Substitutions in a minibinder against a CENP-V/GFA domain protein

The target is a CENP-V/GFA domain-containing protein, and the sequence shown may be just one domain of it.

Target sequence: MATAHYHGSCQCGSVSFEVDADLDHTVICNCSRCKRLGSTLAFAPREKFTLLSGEDKLSEYLFNKHKIHHFFCSTCGIESFAYADGPDGTPMVAVNANCLDGVDPRALKSQAFDGAAA

The binder is a helical miniprotein of 67 residues, starting from: SNWRIMAHAFEVLIDVAMEEGDVRKLRRRFRSYVEWVREDADDPREGERKIAEMRRRVEAFLRAARQ

Predicted structure:
């Protein structure tokens, strides 16, 4: 298990960021939004995340059950990250590992979570 | 339920504290993690297994930090 530094972006490049994250423990969630996105998520404290460009290109979608702020590029439609608070109130980010430079998401070890069960 | 994803998020925070070498933050987060899992876990047996696994990792880190 090792945290590393990554650069990432949406598809068109307008939204770009850096993050320190551990990709050995990524998450695949089957909730209604994640299922449709096909995203592979890496969680990190928000202090380890830096938005580099494209703040004015982000559209926000709030997920009803929790205060999860999903951000997608208004130009190309790609959601490269989301903000939420951890259980102890620490600000966190979930980055879409599909959006990270030099990362093949098919090579990641991902844990499947059943977010659709209620 | 969502508790497993939230538990994962909490475990990331504990791992970051270990990587930073911040023992006081680590101990505080681990204590809070134990309390939160016991209150929120849908399956108490799964909750206790998660706590036991994290305790082993935290204790191994603390032993290594003393050496």

The site on the target combines strand residues, including V27, F43, P45, M92 and F113, with loop residues T3, H25, P87 and D88 and the charged helical pair E47 and K48. The binder lays its first helix across this surface. All structures and binding effects here are computed, not measured. Each trial modifies the parent, meaning the best design so far, and every substitution is in the binder.

Trial 1 is A9L+F10H+E19A+R29K. In the parent, A9 rests on target F43 and M92, F10 lies against P87 and D88, E19 hydrogen-bonds to T3, and R29 grazes D88 and T90. The variant is predicted to bind about as well as the parent, which is retained. L9 also reaches target P87, H10 keeps only P87, and A19 loses the hydrogen bond, while binder S32 gains one to D88. Gains and losses may cancel.

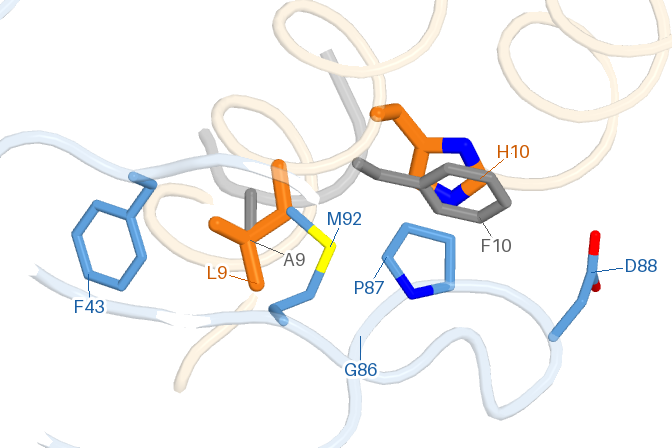
A9L and F10H near target F43, P87, D88 and M92, with old side chains gray, new ones orange and target residues blue. Only one of the repeated predictions is pictured each time, with dashes for its possible hydrogen bonds; the text goes by what most predictions agree on, which may be fewer bonds.

Trial 2 is V16K, replacing a valine that sits on target P45. The prediction marks it as strongly affinity-lowering, and it is dropped. No reliable binding arrangement emerges. A long, charged lysine plausibly suits the nonpolar proline ring less well than a compact valine does.

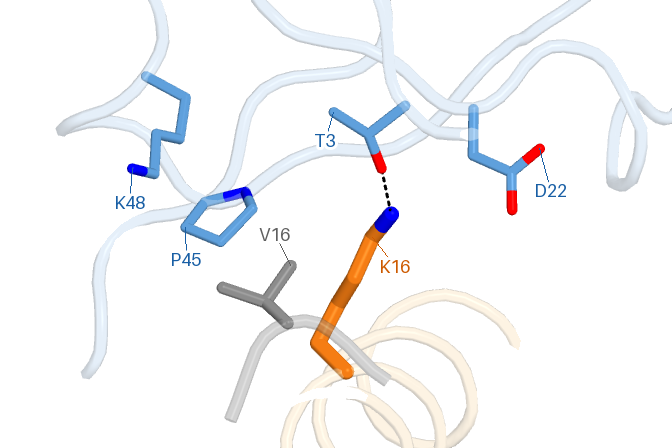
V16K with target T3, D22, P45 and K48.

Trial 3 is A9L+L13S+V16M+E19Y. The original residues touch target F43 and M92 (A9), P45, T90 and M92 (L13), P45 (V16) and T3 (E19). In the model the set greatly destabilizes the complex, and it is discarded. The binder's placement is uncertain. A9L was tolerated in trial 1, so suspicion falls more on the others, particularly the changes to both residues covering target P45.

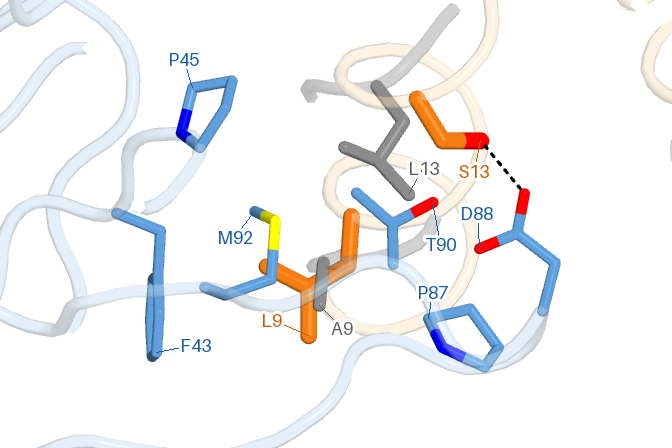
L13S and A9L near target F43, P45, T90 and M92.

Trial 4 is S1Y+A9G+F10L+E19D. Binder S1 only brushes target D114, while A9 meets F43 and M92, F10 meets P87 and D88, and E19 bonds to T3. With these substitutions predicted binding declines, so the parent stays. The binder shifts, and Y1 lies against target C34, L41, I68 and H70. G9 scarcely reaches its former partners, L10 moves to M92, and D19 has no lasting contact. The new tyrosine contacts apparently do not make up for the losses, and glycine may also loosen the helix.

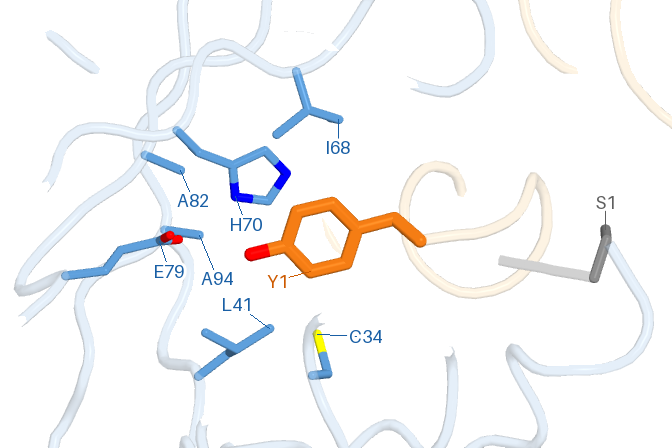
S1Y near target C34, L41, I68 and H70, with the old binder laid onto the new pose.

Trial 5 is V16I, another change to the valine on target P45. The computed strength of binding shrinks sharply, and the variant is set aside. It has no dependable bound structure, so contacts cannot explain the result. Isoleucine is just as nonpolar and only one carbon larger, which suggests that limited room, and not charge alone, lies behind the sensitivity of position 16.

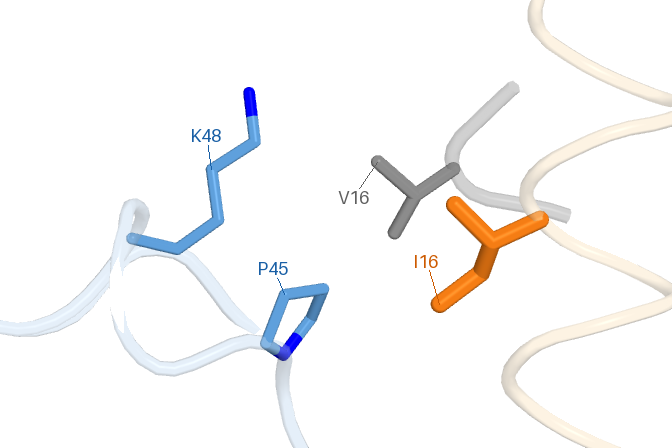
V16I with target P45 and K48.

Trial 6 is R4F+F10L+V12E+L13S. Binder R4 leans on target F113, F10 on P87 and D88, V12 on F43 and M92, and L13 on P45, T90 and M92. The variant is predicted to perform far worse than the parent and is not kept. The binder moves: E12 hydrogen-bonds to target T3, both E12 and S13 touch P45, and F4 only skims H25. Binder H8 loses its bond to the H25 backbone. Polar residues at 12 and 13 probably give up the nonpolar cover that F43 and M92 favor.

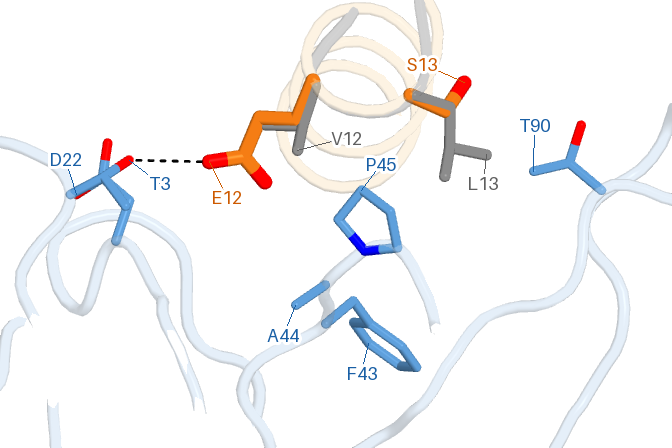
V12E and L13S near target T3, F43, P45 and T90, with the old binder laid onto the new pose.

Trial 7 is R4L+D15N+E20Y. Binder R4 contacts target F113 and D15 contacts M1, while E20 forms a salt bridge with K48 close to the like-charged E47. The model rates the variant a much weaker binder than the parent, which stands. L4 and N15 keep the same partners. Y20 hydrogen-bonds to the target's D20 and lies against K48, but cannot pair with its charge. The lost salt bridge is a likely cause, though it is not tested alone.

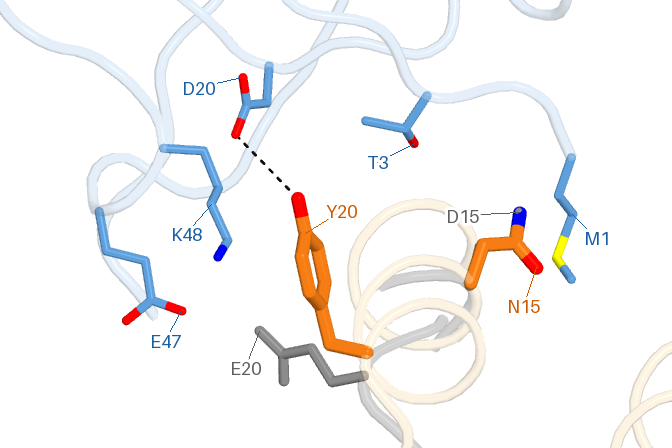
E20Y and D15N near target M1, D20, E47 and K48.

Trial 8 is R4F+H8K+L13S+R29Y. Binder H8 hydrogen-bonds to the backbone of target H25 and nestles among H25, V27, F43 and F113. R4 touches F113, L13 spans P45, T90 and M92, and R29 is at the fringe near D88 and T90. The set is computed to be severely affinity-lowering and goes no further. The model cannot settle on a placement. Lysine lacks histidine's flat ring and would bring a charge among nonpolar groups, although L13S could be equally responsible.

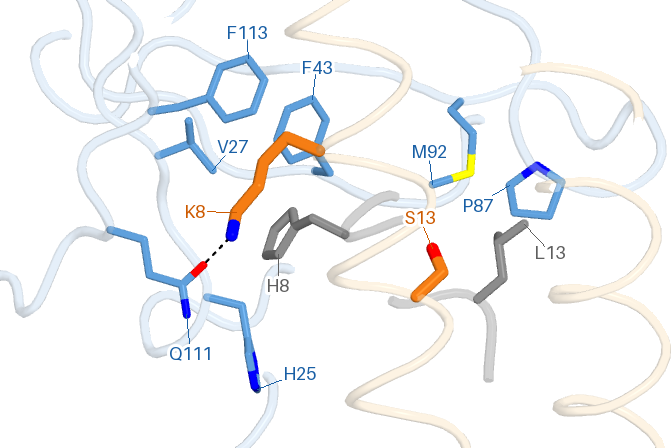
H8K and L13S near target H25, V27, F43, M92 and F113.

Trial 9 is S1A+L13V+D15S+E19K. Beforehand, S1 grazes target D114, L13 covers P45, T90 and M92, D15 touches M1, and E19 bonds to T3. The predicted outcome is a greatly destabilized complex, and the parent is unchanged. V13 keeps P45 and M92 but not T90, S15 and K19 make only faint contact, and A1 meets A118. Since the T3 bond was lost without net cost in trial 1, the shorter side chain at 13 is a reasonable suspect.

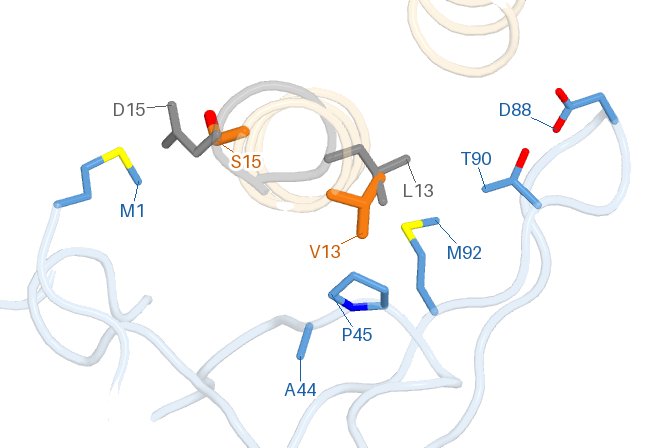
L13V and D15S near target M1, P45, T90 and M92.

Trial 10 is S1R+H8K+R29Y+W36V. Binder S1 and R29 hardly touch the target, H8 sits among H25, V27, F43 and F113, and W36 in the second helix rests on P87. Modelled binding falls steeply, and the variant is dropped. No trustworthy complex results. L13 is intact this time, which adds to the case against H8K, but R29Y accompanies it in both trials.

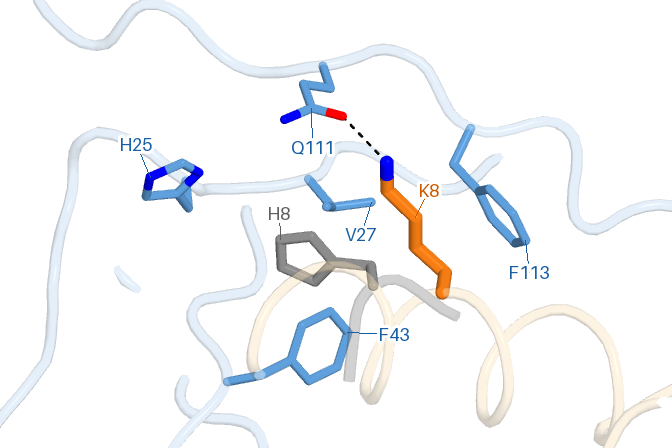
H8K with target H25, V27, F43, Q111 and F113.

Trial 11 is R4L+F10Y+L13G. The outgoing residues contact target F113 (R4), P87 and D88 (F10), and P45, T90 and M92 (L13). The expected strength of binding shrinks greatly, so the parent remains. Where the variant sits is unresolved. Glycine removes the side chain at 13 and favors helices poorly, which could be enough to explain the loss.

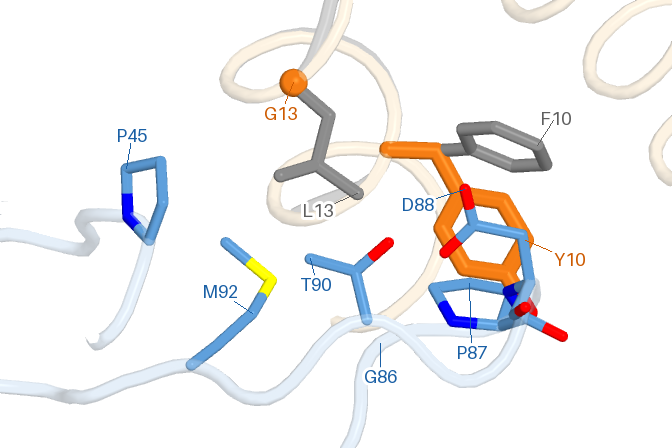
F10Y and L13G near target P45, P87, D88, T90 and M92, with the variant laid onto the earlier design's pose.

Trial 12 is F10P, at the phenylalanine lying on target P87 and D88. Against the target, this variant is predicted to do far worse than the parent, and it is discarded. It adopts no convincing bound position. Proline lacks the backbone NH needed for helical hydrogen bonding and probably distorts the main binding helix.

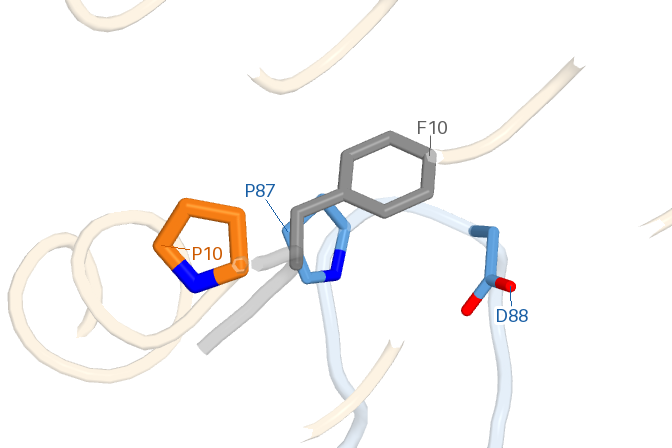
F10P with target P87 and D88.

Trial 13 is I5L+F10L+D15N+V37L. Binder I5 touches target C29, F43 and F113, F10 touches P87 and D88, and D15 touches M1, while V37 has no lasting target contact. The variant is predicted to be the stronger binder and becomes the parent. L5 trades C29 for V27, L10 keeps both partners, and N15 and L37 stay clear of the target. Leucine favors helices more than isoleucine or valine does, which may help. No substitution can be credited alone, and F10L and D15N also appeared in variants predicted to be weaker.

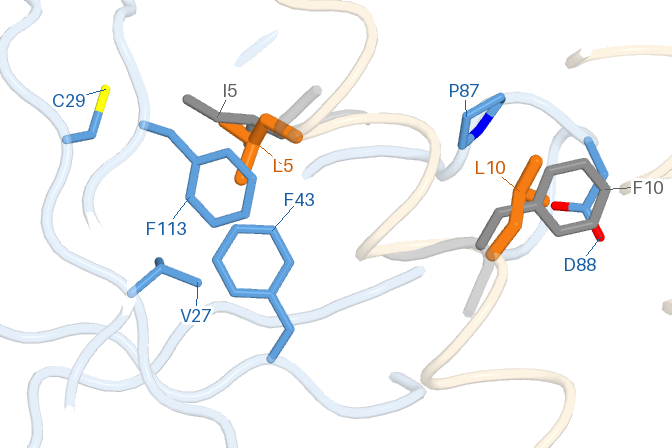
I5L and F10L near target V27, C29, F43, P87, D88 and F113.

Trial 14 is E20D, at the glutamate that pairs with target K48 beside E47. The calculation classes it as affinity-enhancing, and it is carried forward. Binder D20 keeps both the salt bridge and the like-charged neighbor, so the contacts do not explain the gain. The shorter acid may place its charge more favorably or lose less flexibility on binding.

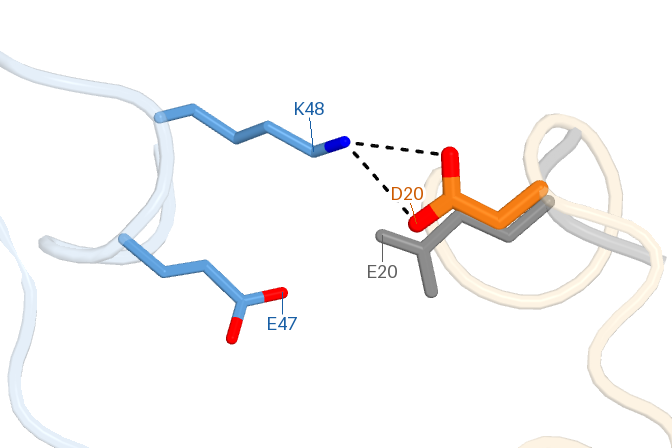
E20D with target E47 and K48.

Trial 15 is R45A, in the third helix, where the arginine makes no persistent target contact. The modelled complex is about as stable as before, and the parent is retained. The alanine is also out of contact, consistent with a position outside the interface.

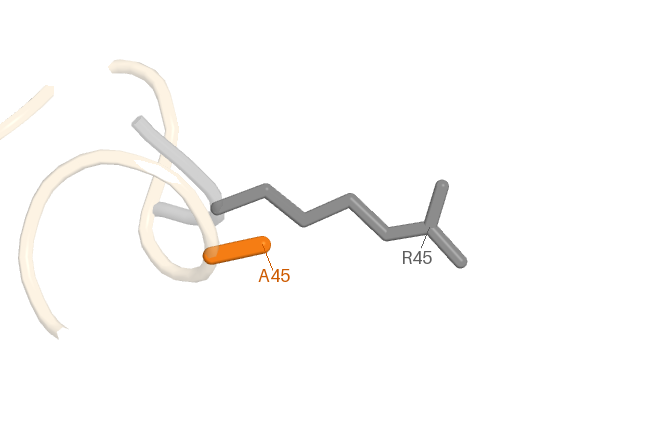
R45A, with no target residue close enough to draw.

Trial 16 is K25R+W36M+D40N, all in the second helix. Binder K25 forms a salt bridge with target E47, W36 lies on P87, and D40 has no regular partner on the target. Predicted binding improves, and this variant becomes the parent. R25 keeps the bridge, while M36 and N40 make no sustained target contact. Binder A9 exchanges F43 for P87, and L5 leaves V27. Arginine's broad charged group may pair better with E47, but the three effects cannot be separated.

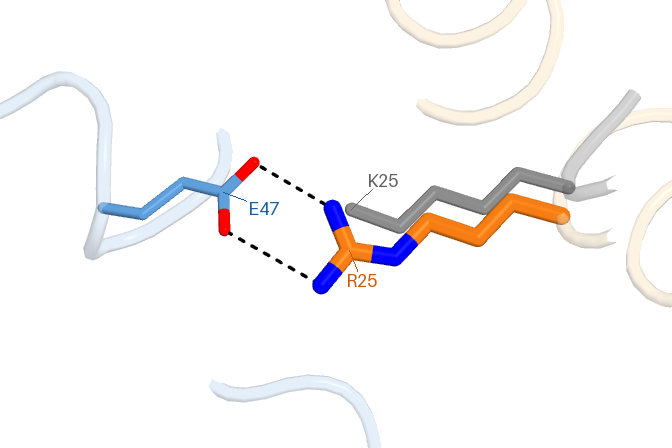
K25R with target E47.

Trial 17 is R45A+A52R+R56A, at third-helix positions that do not engage the target. The computed strength of binding persists at roughly the parent's level, and the substitutions are not adopted. The new residues also stay off the target, which probably explains the lack of effect.

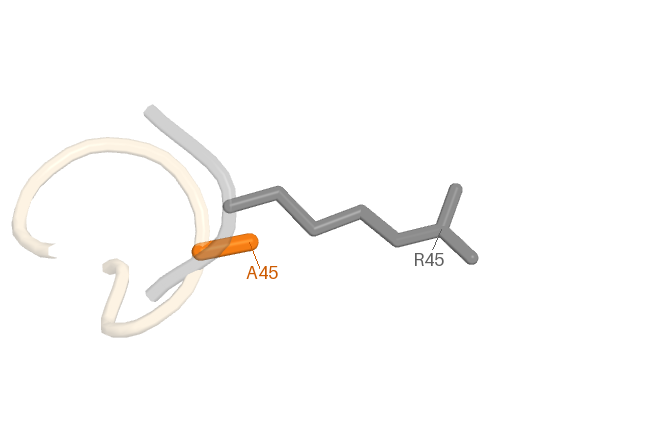
R45A, with no target residue within drawing range.

The best design is the one from trial 16, carrying I5L+F10L+D15N+E20D+K25R+W36M+V37L+D40N. It has a confidently modelled interface and is predicted to bind far better than the start.

Final sequence: SNWRLMAHALEVLINVAMEDGDVRRLRRRFRSYVEMLRENADDPREGERKIAEMRRRVEAFLRAARQ

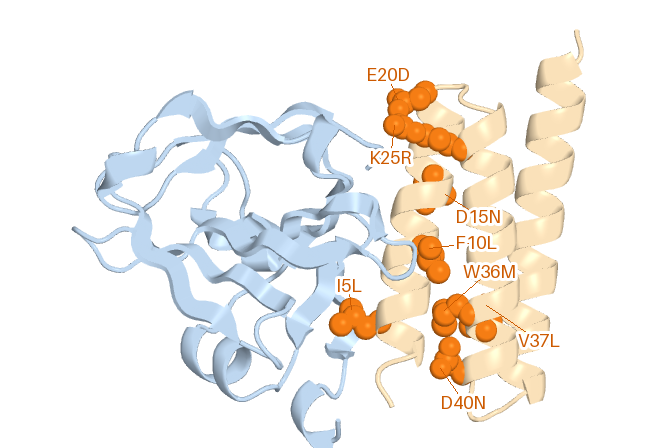
The whole final complex, with the target pale blue, the binder pale orange and side chains that differ from the start as orange spheres.

The predictions favor an unbroken first helix with a closely fitted, mostly nonpolar face. Binder V12 covers target F43 and M92, L13 spans P45, T90 and M92, and V16 rests on P45. H8 supplies a ring among V27, F43 and F113 and a hydrogen bond to the H25 backbone. R4 and L5 meet F113, while M6, A9 and L10 line P87. At the edge, the favored charges are aspartate at binder position 20 for target K48 and arginine at 25 for E47. The bond from binder E19 to T3 appears less essential, and the third-helix positions tried matter little.

The clearest things to avoid, each predicted to be costly alone, are lysine or even isoleucine at binder position 16 and proline at 10. Evidence from combined substitutions also argues against a smaller residue at 13, lysine at 8, glutamate at 12 and loss of the acid at 20.